The target is a probable thymidylate kinase from Archaea.

Target sequence: MLLVIEGPDKAGKSTQARMLNDTLTRMGYRCAMMSFPDYSTPIGKEIEAFLRGERDYPLQVKHMLLSANRWEKKDEVERLLASNDVVILNRYYQSNIVYGIANGLDMQWLEMLDRCLPKEDLVIVLHVTAEIALERARLNAMHRDMFESVELLKRVSLLYLELAGRYGWVVVDGGRGVEEVHRDVLSITLKHIQDKA

Starting nanobody, numbered sequentially along the chain: QVQLVESGGGLVQAGGSLRLSCAASGFEDFFYFTHWYRQAPGKEREWVAAISSENGSTHYADSVKGRFTISRDNAKNTVYLQMNSLKPEDTAVYYCNVRVILGLLFAKDYWGQGTQVTVSS

Predicted structure:
Amino acid sequence: MLLVIEGPDKAGKSTQARMLNDTLTRMGYRCAMMSFPDYSTPIGKEIEAFLRGERDYPLQVKHMLLSANRWEKKDEVERLLASNDVVILNRYYQSNIVYGIANGLDMQWLEMLDRCLPKEDLVIVLHVTAEIALERARLNAMHRDMFESVELLKRVSLLYLELAGRYGWVVVDGGRGVEEVHRDVLSITLKHIQDKA
Amino acid sequence: QVQLVESGGGLVQAGGSLRLSCAASGFEDFFYFTHWYRQAPGKEREWVAAISSENGSTHYADSVKGRFTISRDNAKNTVYLQMNSLKPEDTAVYYCNVRVILGLLFAKDYWGQGTQVTVSS
Repeated sequence: MLLVIEGPDKAGKSTQARMLNDTLTRMGYRCAMMSFPDYSTPIGKEIEAFLRGERDYPLQVKHMLLSANRWEKKDEVERLLASNDVVILNRYYQSNIVYGIANGLDMQWLEMLDRCLPKEDLVIVLHVTAEIALERARLNAMHRDMFESVELLKRVSLLYLELAGRYGWVVVDGGRGVEEVHRDVLSITLKHIQDKA
Repeated sequence: QVQLVESGGGLVQAGGSLRLSCAASGFEDFFYFTHWYRQAPGKEREWVAAISSENGSTHYADSVKGRFTISRDNAKNTVYLQMNSLKPEDTAVYYCNVRVILGLLFAKDYWGQGTQVTVSS
């Protein structure tokens, strides 16, 4: 089973992925985790370079590099699926679609970039409001900078909700306590494991 | 609250050493890069060094390679710039910058107020 955890940065994706992996493992499932982007590869290092501000690429090139980073790991995802009951991805191609649309790129073009990668069985979107995300981050350098960060987080959060409705992604309220969120993520995952069996 | 506080600047003789510190709070759960920049009087701000929060990778400008070392103490949320073999041309105000990755592709820069480094001949 291929499970994707998606959401804005401060939604708790990494924490929830780790907790789910640990709980499923204690329940006797074979589990593996991966994250995208994978910065350890040659393509990943190029992504890190443009994020660091060392390089400046056209927007389409940035999204192509992000897609290429997923494609170079296709065989590893397939290997993990062959040897595990659950493979958890912290972000997948859904991130590229959300952020690409937020940047004004065409949806069909974004969808094509990742076509024929391993198909996920479940996408869970951890939803947080921009206010909760900023509170968790405590980003307060300048009022002007704060407003820009709020607008970005609002736009991405709303797009995650809109696209969840379009693609059938499951939305979980990530603004709650870590254990409450984990219980819902676990319950949804266990239901899908059972339905697949 | 997000705060960037530089320290460790001062007056030093050529060939000497200084260690700059950048204490940064509020970034703990983000992917970010910490940079050092410097600006000499009458010159544009120039990049000096960088360290990644994700994997600890380091990068240096050619003018400082082999003399400067950037490092991070995760327990203190502090980044250091160890400056050895200082030259008069290293005289500048040194700025800490945190470049936070918000989302997959968006970046936001936060700047400290700077600390003066003066290298006398």

Every structure and binding effect described here was computed rather than measured.

Step 1 was L104T+D109N, and predicted affinity stayed about level with the starting design, which remained the current lead. In the binder's CDR3, L104 had rested against target P37, L66, S95 and Y99. The smaller threonine kept P37 and L66 and traded the others for R91, suggesting some tolerance in this pocket. Binder position 109 made no lasting contact in either form.

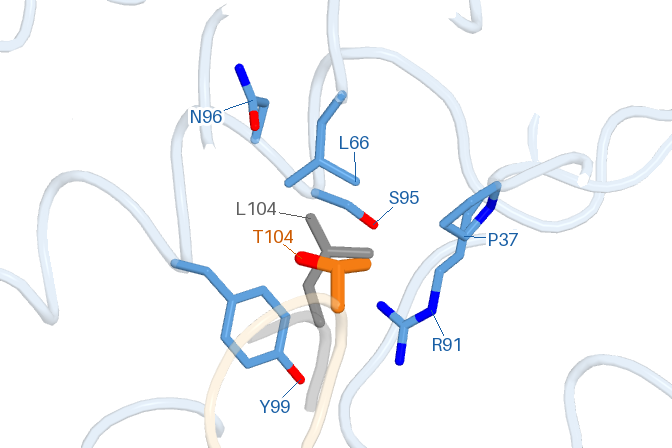
L104T beside target P37, L66, R91 and Y99, with the old side chain gray, the new one orange and target residues blue. The close-ups each come from a single predicted structure, whose polar contacts are dashed; the text counts only contacts that most of the models share.

In step 2, F33Q+L104F made for a far worse predicted binder, with no reliable placement on the target. The ring of F33, in CDR1, had lain across target E48, L51 and R52. Glutamine may have covered that surface poorly, or phenylalanine may have crowded the pocket around binder position 104.

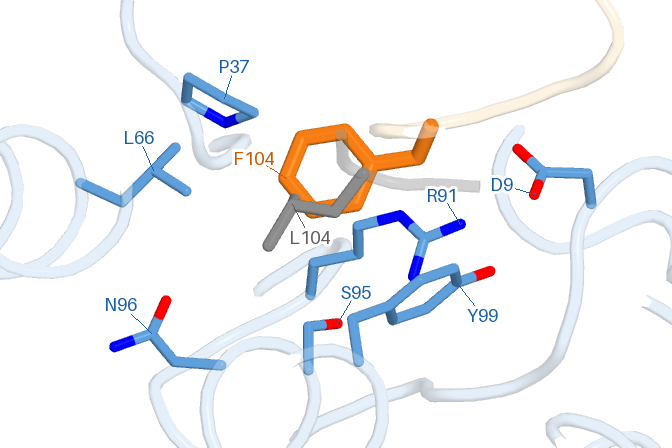
L104F among target P37, L66, S95 and Y99.

The step 3 variant, F33E+L105I, was predicted to associate much less readily than the current lead, and its position was again uncertain. Glutamate put a negative charge where the ring had met target E48. In CDR3, isoleucine moved the branch point of a leucine that had fitted among target F50, K62, H63 and L66. Either could have been responsible.

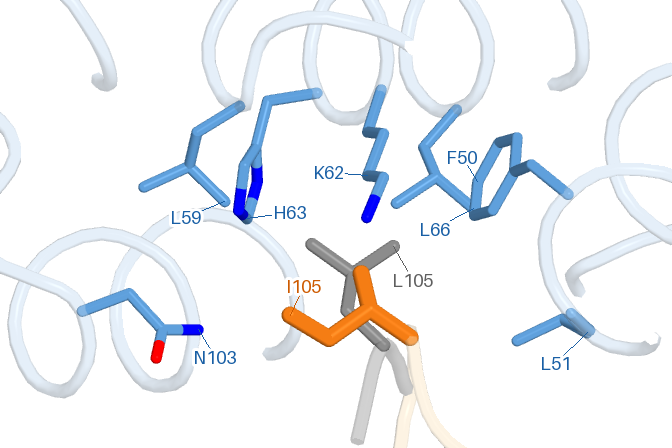
L105I among target F50, K62, H63 and L66.

Step 4 modeled F27V+G103K, which appeared to impair binding severely. In CDR1, valine lost the contact F27 had made with target L139. In CDR3, lysine reached target Y99, L152 and V156, but glycine's backbone hydrogen bond to target D9 disappeared. A long, charged side chain was plausibly a poor match for that largely nonpolar site.

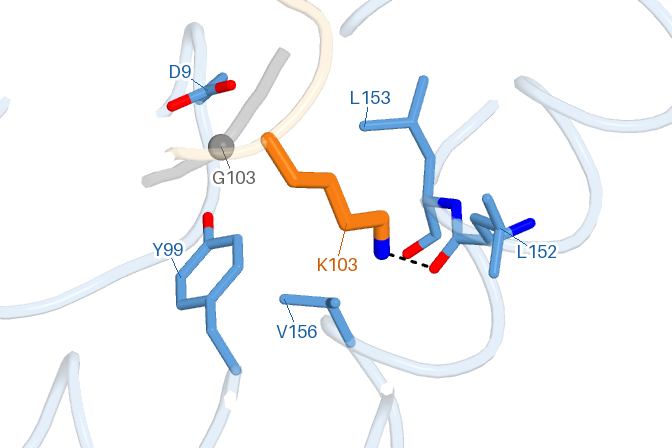
G103K near target D9, Y99, L152 and V156.

F31H+S57T, in step 5, was expected to come out about level with the current lead. Histidine in CDR1 gave up phenylalanine's contact with target L51 but stayed against Y39 and hydrogen-bonded to it. In CDR2, threonine lost serine's hydrogen bond to target E48, while binder S52 gained one. These exchanges may have roughly canceled, and neither substitution was kept.

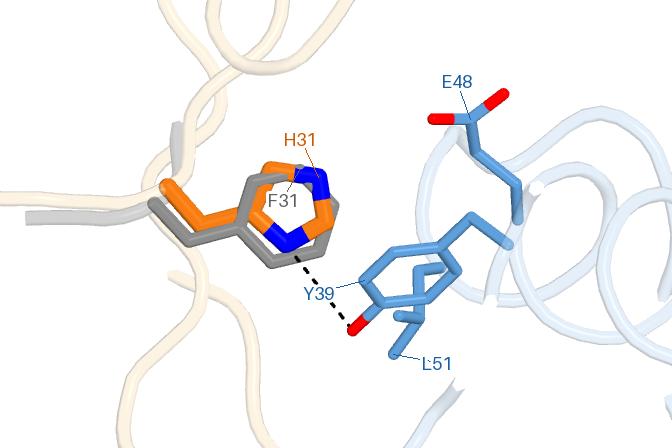
F31H beside target Y39, E48 and L51.

For step 6, the modeling suggested that F30E+F33E greatly loosened binding, leaving no dependable arrangement of the complex. Two CDR1 rings were removed: F30, which had touched target K10, A137 and L139, and F33. Every variant lacking F33 so far had fared this way, which pointed toward that position without isolating it.

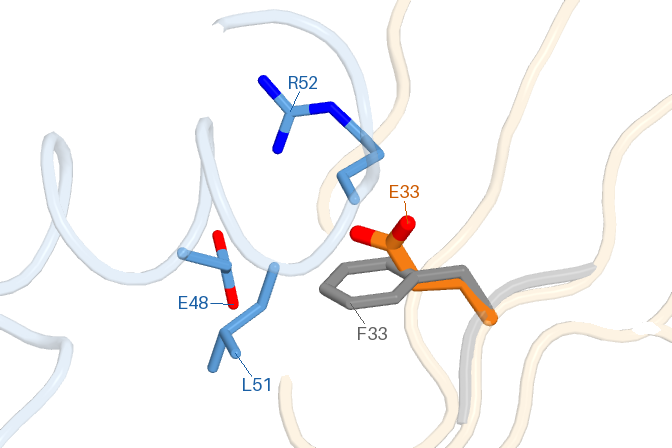
F33E, laid onto the earlier design's pose, beside target E48, L51 and R52.

After I101H+L105Y in step 7, predicted affinity fell sharply. Histidine in CDR3 preserved isoleucine's contact with target L51 and added a hydrogen bond to its backbone. Tyrosine hydrogen-bonded to target H63 and the Y99 backbone but lost leucine's contact with L66. Binder F30 and F31 also lost touch with target K10 and Y39, respectively, so the new bonds may have come at the expense of overall fit.

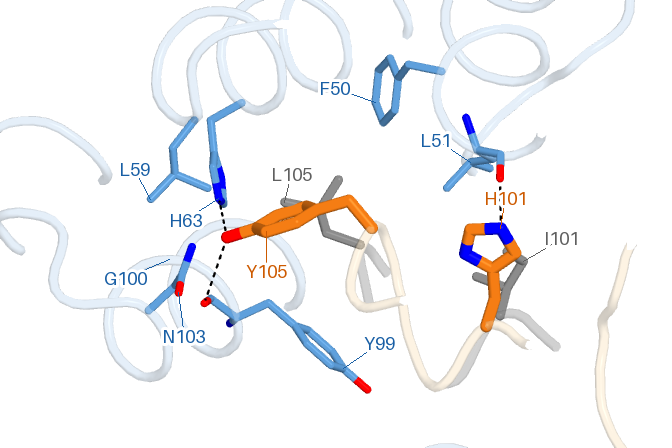
L105Y and I101H near target F50, L51, H63 and Y99.

In step 8, N55T+G103A made for a better predicted binder and became the current lead. Threonine in CDR2 retained asparagine's hydrogen bond to target E48, and binder S52 gained one too. Alanine kept the backbone bond to target D9 while adding contacts with Y99 and L152. Its methyl group probably filled spare room without the disruption seen with lysine, although the two substitutions shared the credit.

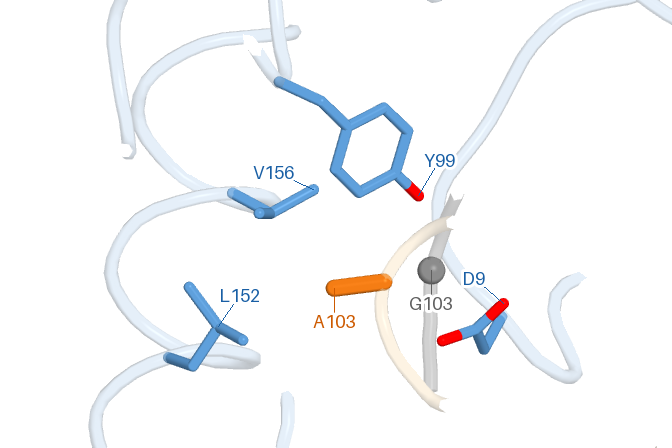
G103A near target D9, Y99 and L152.

The step 9 variant, D29L+F31R, was computed to associate far less readily, and could not be placed with confidence. In CDR1, D29 had bonded to target K10 through its backbone, while F31 had leaned on target Y39 and L51. Arginine may have been a poor stand-in for the flat ring, but there were no new contacts to check this against.

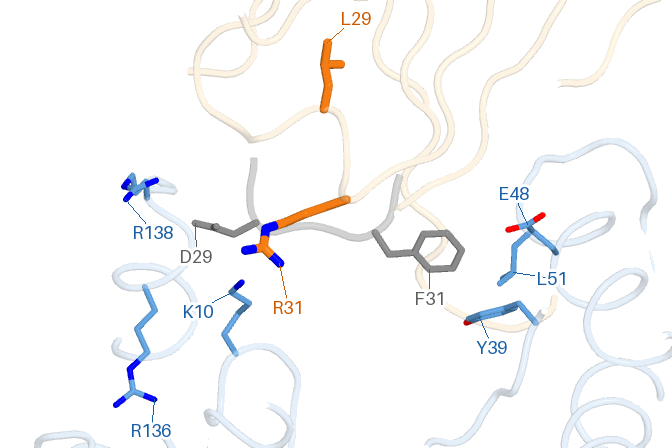
F31R and D29L, laid onto the earlier design's pose, near target K10, Y39 and L51.

Step 10 modeled S52D+F106T, and binding appeared to suffer greatly. Aspartate replaced binder S52's hydrogen bond to target E48 with a nearby like charge, and binder S57 lost its bond to E48 as well. In CDR3, threonine still touched target L152, as phenylalanine had. Disturbance around E48 was the likelier explanation.

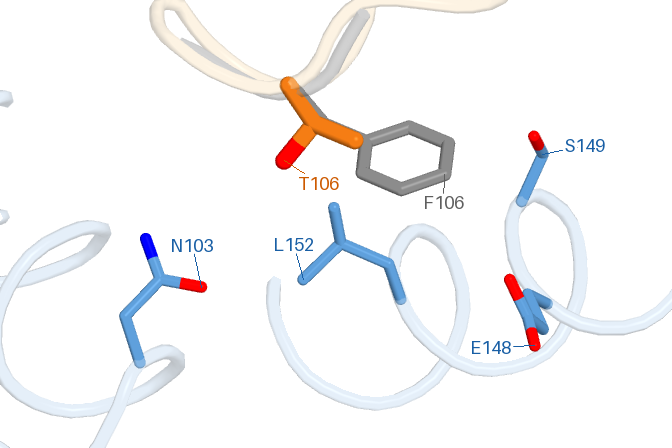
F106T near target E148, S149 and L152.

L102I+K108I, in step 11, was expected to finish ahead, and it took over as the current lead. Both CDR3 residues had been only grazing the target. Binder I102 now settled against target S149, while I108 met target H143, D145 and M146. Firmer nonpolar contact seemed more useful here than a lysine loosely associated with D145.

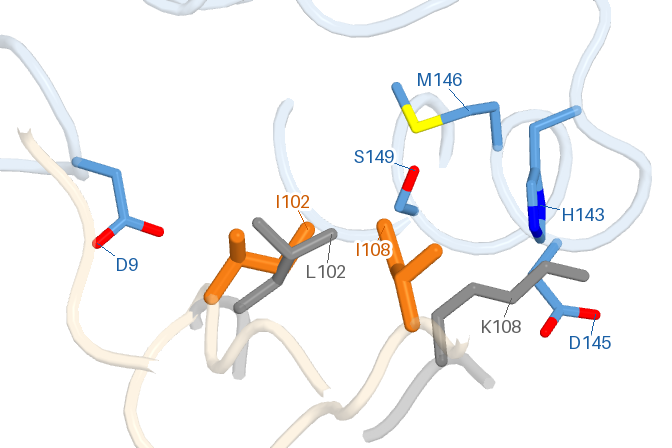
K108I and L102I near target H143, D145, M146 and S149.

For step 12, the modeled complex suggested that F30D+F106N tightened binding, and both substitutions were carried forward. F30 had rested on target A137 and L139, whereas aspartate formed salt bridges with the positively charged K10 and R138. Asparagine exchanged the ring's contacts with target E148, S149 and L152 for a hydrogen bond to S149. Binder G26 and D29 also gained backbone bonds to target R138 and K10, respectively. Well-matched polar groups apparently made up for both rings, and this cast further suspicion on F33E in step 6.

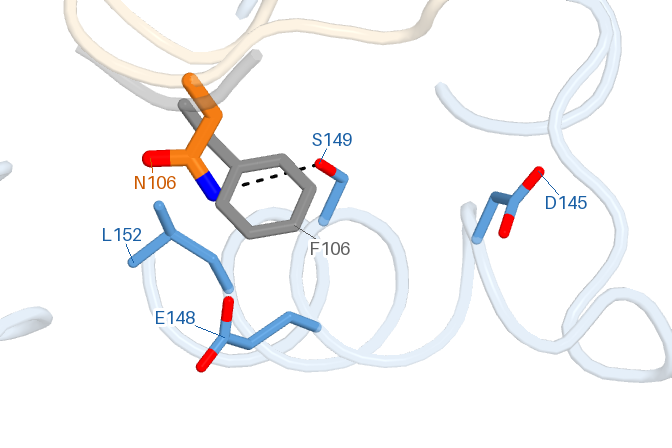
F106N near target E148, S149 and L152.

With L105V+I108T in step 13, predicted affinity decreased. Valine still reached target F50 and K62 but lost H63 and L66, probably leaving leucine's pocket underfilled. Threonine gave up isoleucine's contacts, by then with target L139 and M146, for a hydrogen bond to S149. Both substitutions reduced nonpolar contact.

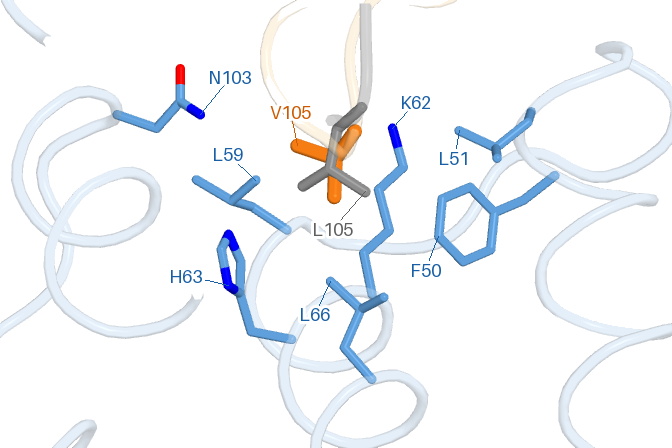
L105V among target F50, K62, H63 and L66.

In step 14, F33W+R99W made for a much poorer predicted binder, with no trustworthy bound position. Binder R99, in CDR3, had hydrogen-bonded to the backbone of target L51 and lain against target R52, both also touched by F33. A pair of bulky tryptophans may have overcrowded this shared patch.

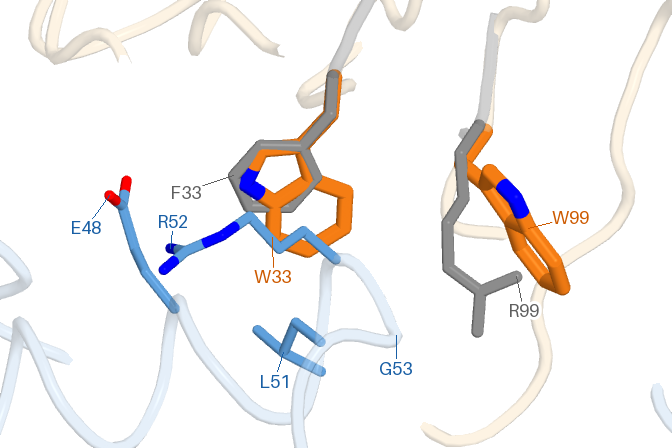
F33W and R99W, laid onto the earlier design's pose, near target E48, L51 and R52.

The step 15 variant, S52K+I108T, was predicted to associate far less readily than the current lead. Lysine turned serine's hydrogen bond to target E48 into a salt bridge, but binder F31 lost contact with E48, and binder E54 and T55 with target Y39. Threonine kept target M146, lost L139 and bonded to S149. Since both charges at binder position 52 had now accompanied large drops, a small neutral residue seemed the better fit.

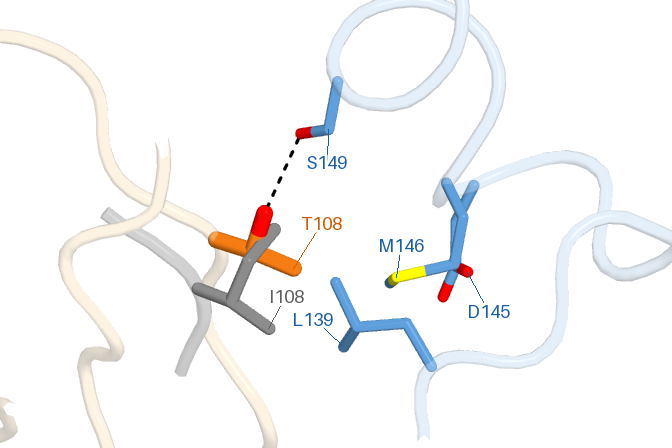
I108T near target L139, M146 and S149.

Step 16 modeled G26E+A103N, which appeared to leave binding about unchanged, so the current lead stood. Glutamate in CDR1 kept the backbone bond to target R138. Asparagine retained alanine's contacts, touched target L153 and hydrogen-bonded to the backbone of target S149. The loss of binder D29's bond to target K10 may have offset those gains.

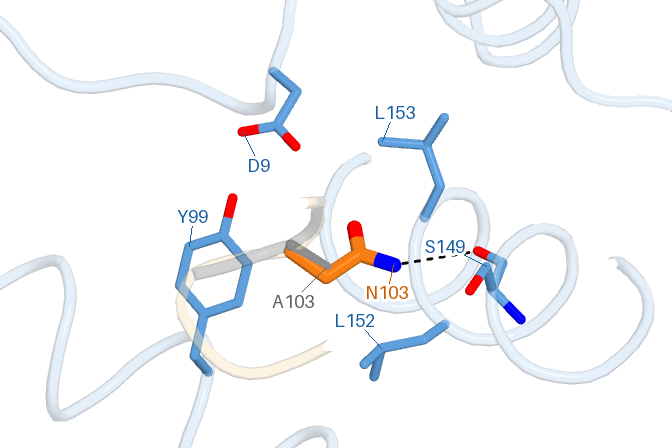
A103N near target D9, Y99, S149 and L153.

L105R+N106I, in step 17, was expected to land far behind, and no convincing complex emerged. Arginine brought a positive charge to a leucine site bordered by target K62, while isoleucine could not reproduce asparagine's side-chain hydrogen bond to target S149. Either change could have unsettled CDR3.

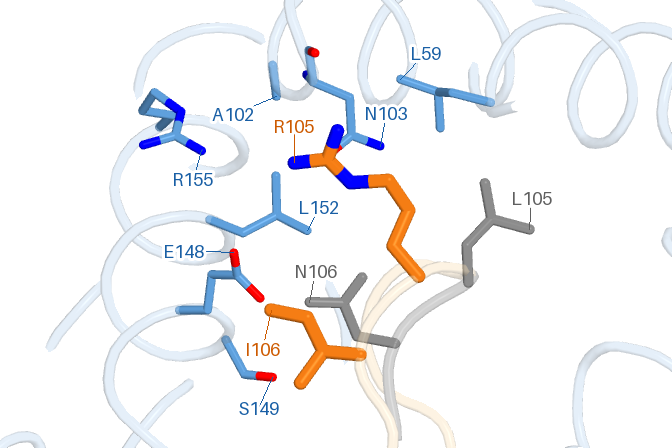
L105R and N106I, laid onto the earlier design's pose, near target L59, N103, S149 and L152.

For step 18, the modeled complex suggested that G26V+L104A loosened binding. Valine lost glycine's backbone bond to target R138, though binder S25 picked one up. Alanine kept target Y99 but no longer reached P37 or L66, both of which threonine had retained in step 1. That hinted at a minimum size for binder position 104.

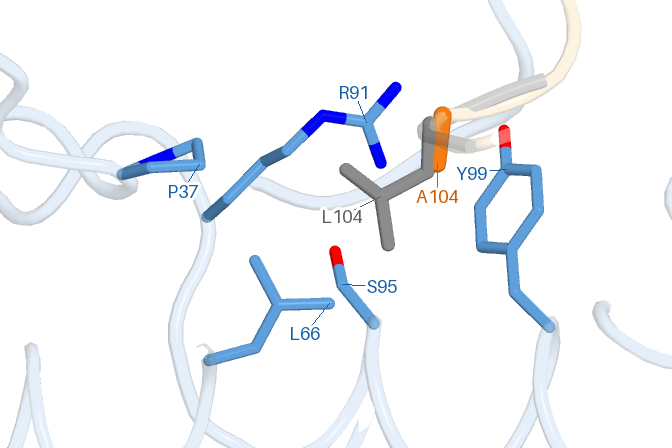
L104A among target P37, L66 and Y99.

The best design overall was the step 12 lead, carrying F30D+N55T+L102I+G103A+F106N+K108I. It was predicted to bind far better than the starting nanobody, with a confidently modeled interface.

Final sequence: QVQLVESGGGLVQAGGSLRLSCAASGFEDDFYFTHWYRQAPGKEREWVAAISSETGSTHYADSVKGRFTISRDNAKNTVYLQMNSLKPEDTAVYYCNVRVIIALLNAIDYWGQGTQVTVSS

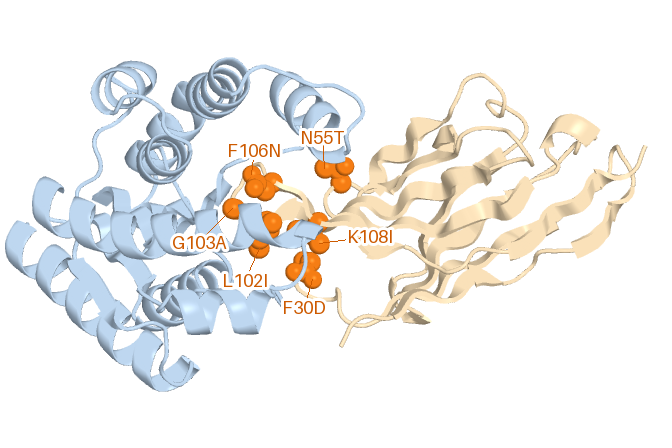
The whole final complex, with the target pale blue, the binder pale orange and side chains that differ from the start as orange spheres.

Although substitutions always came in pairs, the predictions favored a consistent pattern. Around target E48, L51 and R52, they favored phenylalanine at binder position 33, supported by F31, H35, H59, R99 and I101, with small hydroxyl side chains at binder positions 52, 55 and 57 hydrogen-bonding to E48. In CDR3, they favored leucine at 105 against target F50, K62, H63 and L66, enough bulk at 104 to reach target P37 and L66, and a compact neutral residue at 103 that preserved the backbone bond to target D9.

Around that core, the models preferred binder D30 facing target K10 and R138, binder N106 bonding to target S149, and isoleucines at binder positions 102 and 108. They argued against replacing binder F33 or L105, charging position 52, putting lysine at 103 or shrinking 104 to alanine. An extra hydrogen bond or salt bridge tended not to help when surrounding contacts were lost along the way.